The site on this GatB/YqeY domain-containing protein posed a problem of mixed chemistry: its helices displayed small hydrophobic patches among many charged side chains, so a binder had to cover the former while accommodating the latter. The structures and effects described here came from structure prediction, and real binding may differ.

The target sequence was: MLPRIEEDIKKALKAGEKRRVATLRLLVAALKNERIQAQRDLTTEEVEAGIRRAVKQRRESIEQYRKGGREDLAGGEEEELRILEAYLPQGLDEAELEQAIRGIIAEKGFSSQRDVGLVMKELMARHKGRVDGKRAQELARSLLSP

The starting design, a 78-residue helical minibinder and the first parent sequence, was: ERERERERERERAILANARARELFREAVDAGFNKDDPNREEKARKLAKEAIESYEEAGNFKMIRIMFEELEDFIRALQ

Modelled complex:
């Protein structure tokens, strides 16, 4: 995974994609520092964990910028967030999402519409970063209705 | 009180780290300006400002990393 990101930096540089170059160079620099500290190559899981940390940093800054009324700066951070998220596994598809929600409902004994928030909380905790919240909420409501 | 001060410090660190990233982006932008004979000097100045923002955030790992990354970027522009 790390070599692919390094190749993408070269492509972005030739294409003049300035924000992508800046975003990916900082990511690679942080990952290389982790590799030096580990004194070995990073596993795919470790690289993904590093990307998730970079994503979290952008989400935190977005939150702070929006609290301060700085949508202009939040927008820049959102673009970087999208660049980083492209390297992470895709979110759950419809069938996977339905299966996960049914499992939570059965395991926890949830039964009514008032439990939708609890289903969503558990779902987000189990599948951090892989859940379409709007679609998941729609499915949870449909599965709890009867 | 002590918990409130830690939260303020965390918020300042988040913003200082974000500012450092913005300054590095500006350094990259300056390096892309091939019509500017001072583009390398401008890129180094902006990266130095990014380092200062990382210092404000207490992000000493990124300070070390930024010095090396800037030189690699400048070399890649050649």
């Amino acid at each position: 995974m790390l070599p692919r990101i390094e190749e993408d930096i070269k492509k972005a540089l030739k294409a003049g994609e300035k924000r992508r170059v800046a975003t990916l160079r900082l990511l690679v620099a942080a990952l290389k520092n982790e590799r030096i500290q580990a004194q070995r190559d990073l596993t795919t899981e470790e690289v993904e964990a590093g990307i998730r940390r970079a994503v979290k940093q952008r989400r935190e800054s977005i939150e702070q910028y929006r609290k301060g009324g700085r949508e202009d700066l939040a927008g820049g951070e959102e673009e970087e967030l999208r660049i980083l998220e492209a390297y992470l596994p895709q979110g759950l598809d419809e069938a996977e999402l339905e299966q996960a929600i049914r499992g939570i409902i059965a395991e926890k004994g949830f039964s009514s519409q008032r439990d939708v928030g609890l289903v969503m909380k558990e779902l987000m905790a189990r599948h951090k970063g892989r859940v379409d919240g709007k679609r998941a909420q729609e499915l949870a409501r449909s599965l709890l209705s009867p | 009180e002590r918990e409130r001060e830690r939260e303020r410090e965390r918020e300042r660190a988040i913003l200082a780290n974000a500012r450092a990233r913005e300054l590095f982006r500006e350094a990259v932008d300056a390096g892309f300006n091939k019509d500017d004979p001072n583009r390398e000097e401008k890129a180094r100045k902006l990266a130095k400002e990014a380092i200062e923002s990382y210092e404000e955030a207490g992000n000493f790992k990124m300070i070390r990393i930024m010095f090396e990354e800037l030189e690699d970027f400048i070399r890649a522009l050649q």

The first design was F24A+F32W+L77M. Binder F24 had rested on target A22, R25 and L26, F32 had covered target L13, G16, K18 and V21, and L77 had grazed target L13. By the model, it was less likely to bind. Tryptophan kept the old contacts and added target E17, but alanine scarcely reached the target and methionine made no stable contact. Losing the ring at 24 was a plausible, unproven cause.

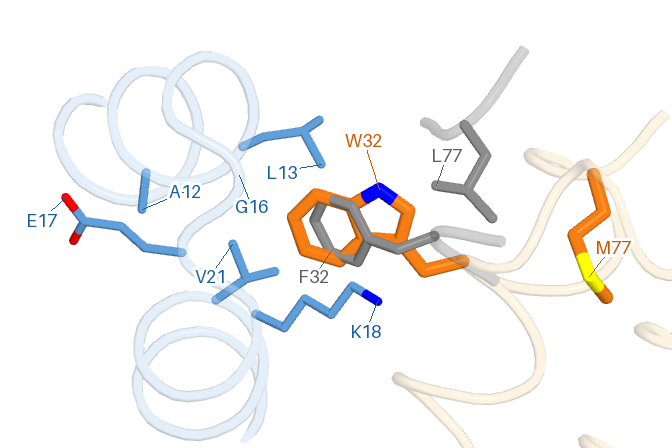
F32W and L77M beside target L13, G16, E17, K18 and V21, with old side chains gray, new ones orange and target residues blue. Only one of the repeated predictions is pictured each time, with dashes for its possible hydrogen bonds; only those that persist from model to model count as bonds in the text.

In E11D+R21K, binder E11 had leaned on target Q64, while R21 had touched target L26 and R58, hydrogen-bonded to S61 and formed a salt bridge with E77. Predicted binding became far less likely. Aspartate gained polar bonds to target Q64 and K67, but lysine lost those to S61 and E77. Arginine's broad guanidinium group could probably bridge partners that a single amine could not.

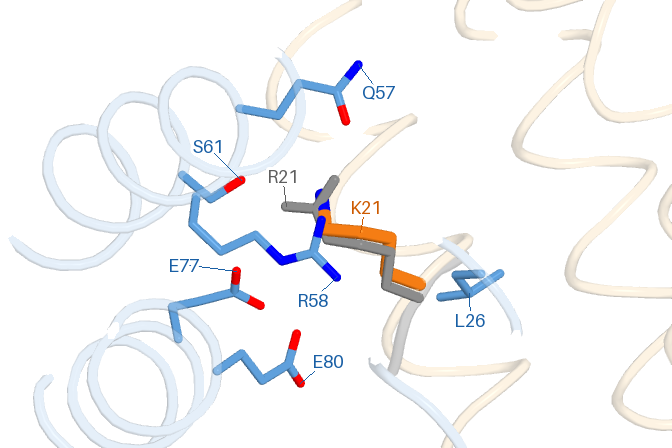
R21K with target L26, R58, S61 and E77.

Next came A18K+E22D+K61A. Binder A18 had sat against target Y65, E22 had hydrogen-bonded to that tyrosine near target E77, and K61 had brushed target N33. The model judged this design less likely to bind. Both new residues on the first helix hydrogen-bonded to Y65, yet binder E11 and I14 lost contacts nearby. The long lysine may have crowded a closely fitting stretch.

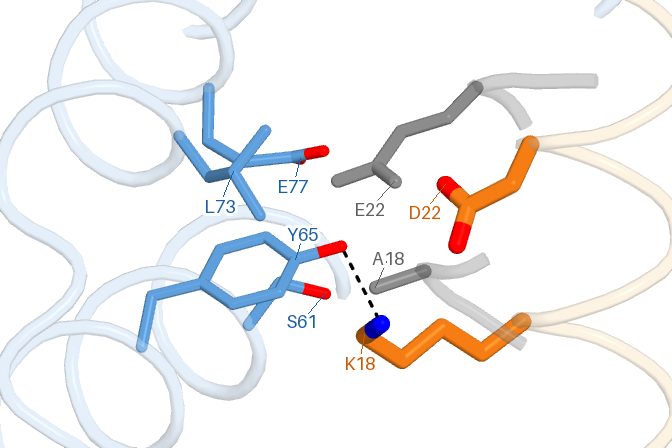
A18K and E22D with target S61, Y65, L73 and E77.

E22L+D29S replaced that same glutamate and a binder aspartate at the edge of target K18. This design was more likely to bind, by the model, and became the parent sequence. Leucine only grazed target L73, and serine remained marginal. Removing a negative charge near target E77 may have outweighed the lost hydrogen bond, although neither substitution was tested alone.

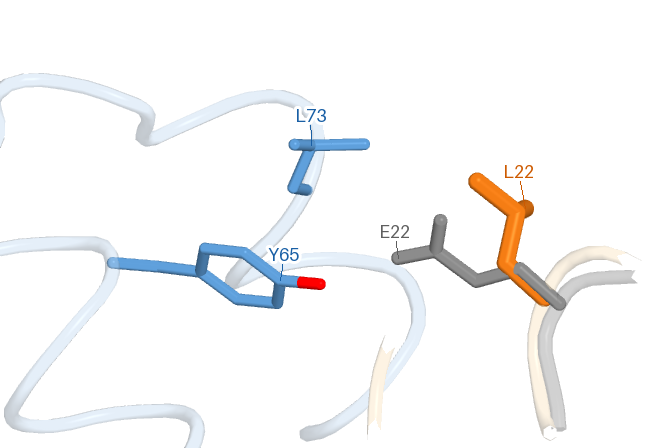
E22L with target Y65 and L73.

In R19E+R25A+E69Q, binder R19 had skimmed target Y65, and binder R25 had paired with target E77 and E80 while lying near the positive target R19. Binder E69 had touched target A29 and formed a salt bridge with target R25. The predicted chance of binding hardly moved, and the parent sequence stayed. Alanine retained contact with target R19, and glutamine hydrogen-bonded to target R25. The lost salt bridges seemed dispensable, perhaps offset by relief of repulsion.

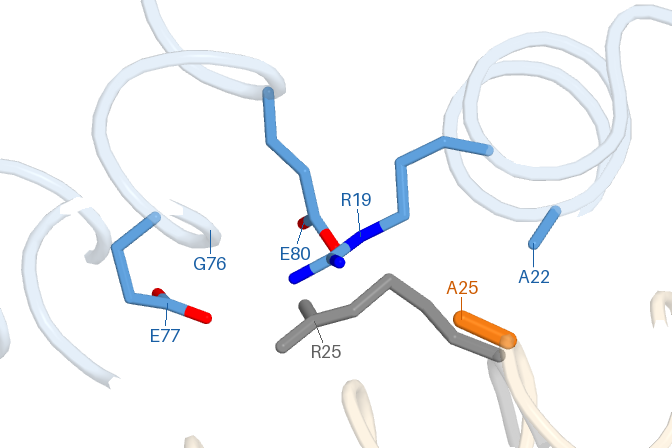
R25A with target R19, A22, E77 and E80.

Y54K+E69I changed that glutamate again, along with a binder tyrosine that just reached target L26. Binding was less likely in the model. Lysine had no lasting target contact, while isoleucine still lay against target R25 and A29 but offered no polar partner. Given the tolerance of glutamine, position 69 probably benefited from a hydrogen-bond acceptor, though Y54K could also have contributed.

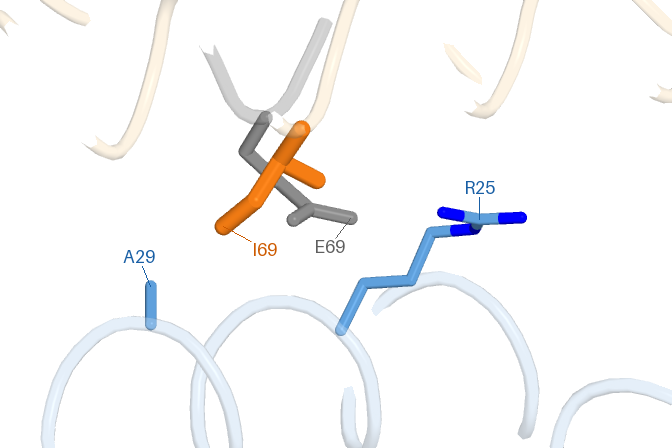
E69I with target R25 and A29.

I65Q+E69R+A76K altered the third helix, where binder I65 had met target A29 and N33, E69 had paired with target R25, and A76 had lightly touched target L13 and R25. The model found binding far less likely and could not place the binder reliably. With no contacts to read, repulsion between the new positive charges and target R25 remained a reasonable guess.

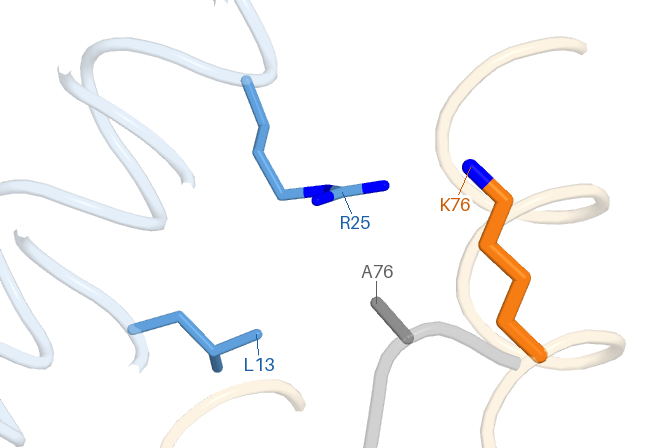
A76K, overlaid on the parent sequence's pose, with target L13 and R25.

The single substitution F24Y added a hydroxyl to the binder ring lying on target A22 and L26. The design was about as likely to bind as the parent sequence, by the model, and was not retained. Tyrosine kept both contacts, suggesting that the ring did the work.

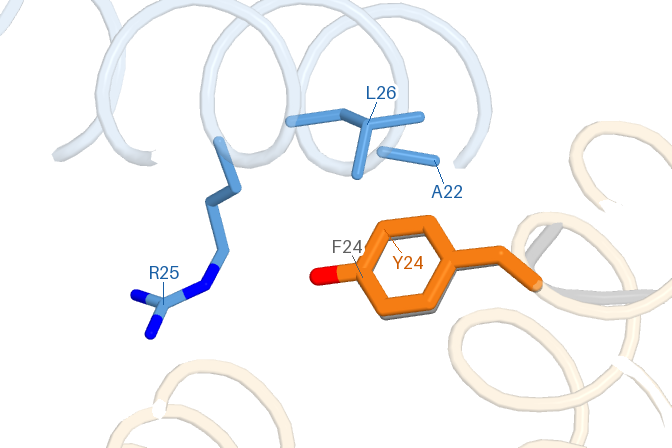
F24Y with target A22, R25 and L26.

In I14L+L15A, binder I14 had fitted against target E60, S61 and Q64, and L15 against target Q64 and Y65. The modelled likelihood of binding fell. Leucine at 14 missed S61, alanine had no consistent contact, and binder E11 left Q64. Even this polar stretch apparently needed well-fitted aliphatic cover.

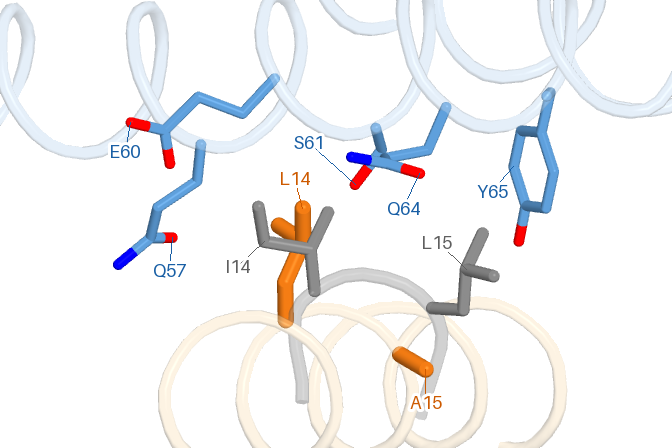
I14L and L15A with target E60, S61, Q64 and Y65.

R25Q+D35G+F73T changed the binder arginine paired with target E77 and E80, a loop aspartate without stable target contacts, and a phenylalanine lying on target V21 and R25. The model rated binding about equally likely, so the parent sequence stood. Glutamine touched target R19 and A22, and threonine hydrogen-bonded to target R25, possibly compensating for the missing ring.

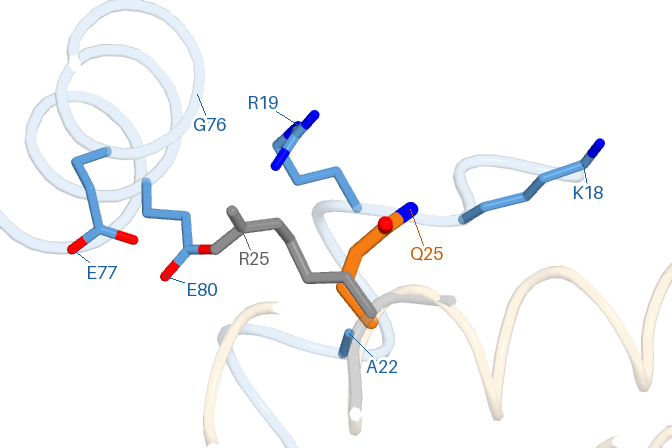
R25Q with target K18, R19, A22, E77 and E80.

R19K exchanged the binder arginine on the fringe of target Y65. Predicted binding was essentially unchanged, and the substitution was set aside. Lysine was equally peripheral, consistent with a position that contributed little.

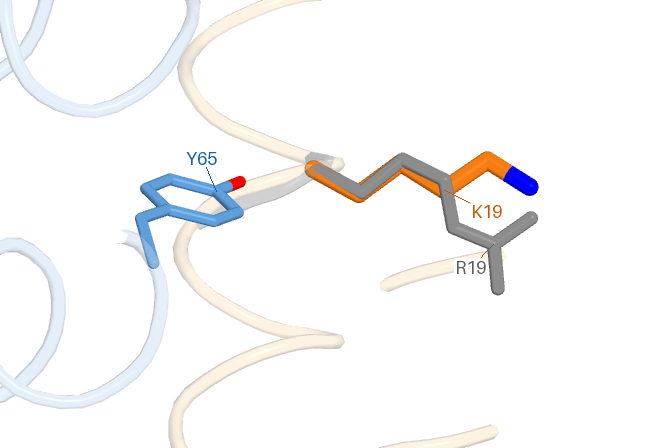
R19K with target Y65.

F24H+A76R replaced the binder ring on target A22 and L26 and the alanine near target L13 and R25. This design was much less likely to bind, according to the model. The binder adopted another pose, with histidine touching L26 and arginine grazing target K32 and I36. A more polar ring, a positive charge near target R25, or both may have disfavored the original arrangement.

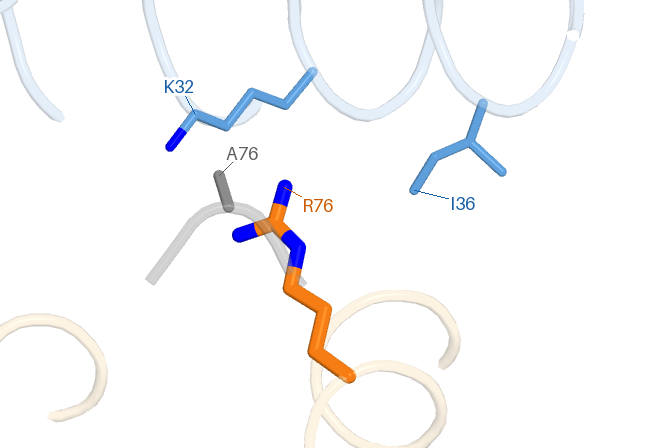
A76R with target K32 and I36, the old binder overlaid on the new pose.

R21K+F32V combined substitutions at the binder arginine linking target S61 and E77 and the ring covering target L13, G16, K18 and V21. The predicted chance of binding dropped sharply, and no dependable pose emerged. Both designs carrying R21K had now fared very poorly, implicating it, although the smaller valine could also have uncovered the hydrophobic patch.

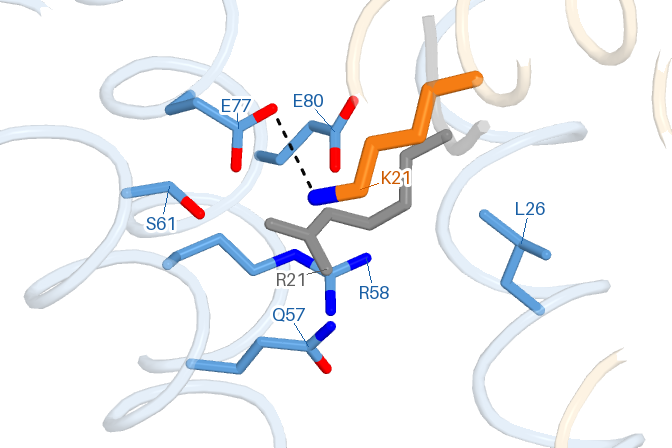
R21K with target L26, R58, S61 and E77.

In R25L+K61G+F73T, binder R25 had bridged to target E77 and E80, K61 had rested on target N33, and F73 on target V21 and R25. Binding became more likely, by the model, making this the parent sequence. Leucine lay against target K18, R19 and A22, glycine scarcely met N33, and threonine again hydrogen-bonded to target R25. Since F73T had also appeared in a neutral design, leucine's fit against the hydrocarbon stems of the basic residues was an attractive explanation, but K61G could not be excluded.

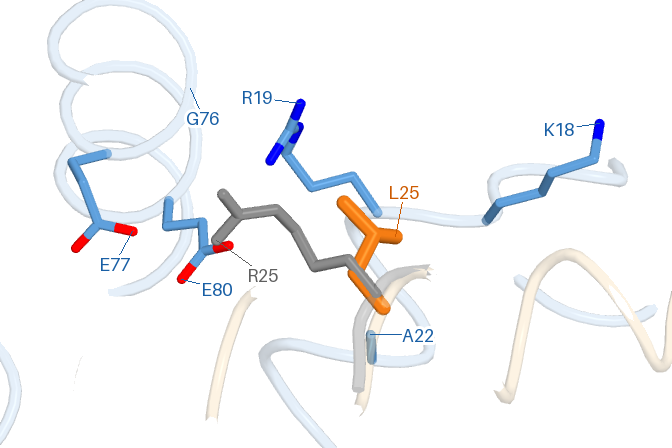
R25L with target K18, R19 and A22.

A18G+F32G+T73L changed the binder's contact with target Y65, its ring over target L13 and V21, and its hydrogen bond to target R25. The model made this design far less likely to bind. Position 32 lost steady contact, and the other two only skimmed the target. Beyond these losses, the glycines may have destabilized the first helix.

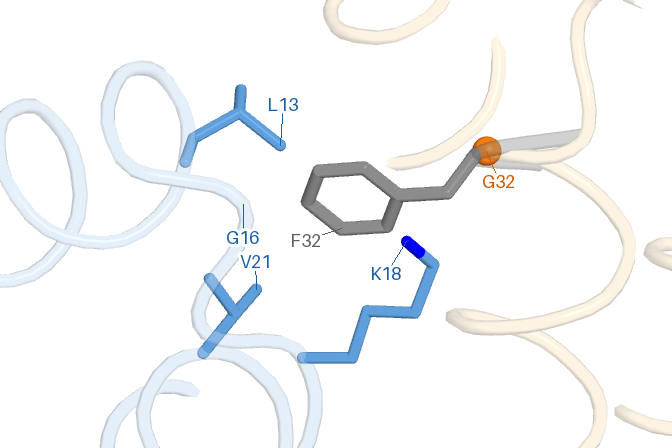
F32G with target L13, G16, K18 and V21.

I65P replaced a binder isoleucine that by then touched target A29, K32, N33 and I36. By the model, the design was more likely to bind, and it was kept. Proline retained only A29, so its contacts did not explain the gain. It can be accommodated near the start of a helix and may have adjusted the local backbone.

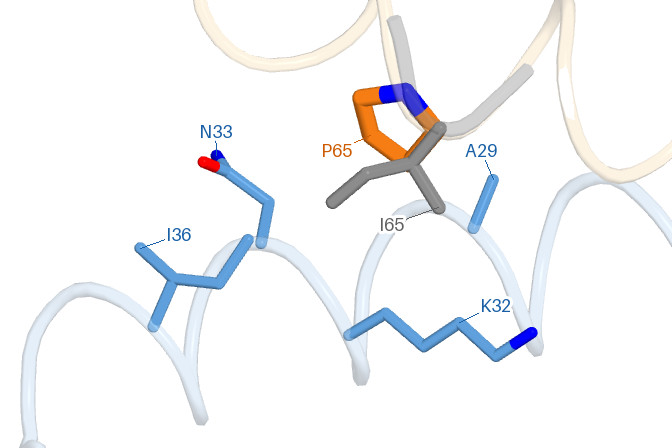
I65P with target A29, K32, N33 and I36.

That design was the best overall, carrying E22L+R25L+D29S+K61G+I65P+F73T. It had a confidently predicted interface and was far more likely to bind than the start, by the model.

Its sequence was: ERERERERERERAILANARARLLFLEAVSAGFNKDDPNREEKARKLAKEAIESYEEAGNFGMIRPMFEELEDTIRALQ

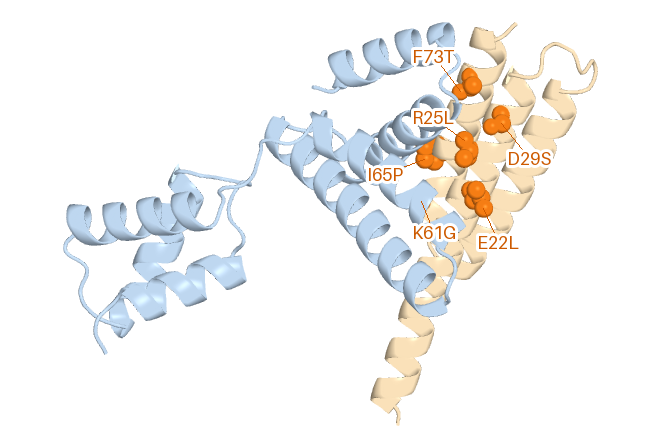
The final complex, with the target pale blue, the binder pale orange and side chains differing from the start as orange spheres.

The predictions favored a long first helix with aliphatic residues at binder 14 and 15 against target Q64 and its neighbors, alanine at 18 against target Y65, and arginine at 21 joining target S61 and E77. They favored phenylalanine or tyrosine at 24 over target A22 and L26, and phenylalanine at 32 over target L13 and V21. Leucine suited 22 and 25 in place of charged residues. On the third helix, they favored proline at 65 and glutamate or glutamine at 69 facing target R25, with threonine at 73 a compatible partner for the same arginine. Although most evidence came from combined substitutions, the predictions argued against lysine at 21, shrinking the rings at 24 and 32, crowding position 18, and bringing positive charge toward target R25.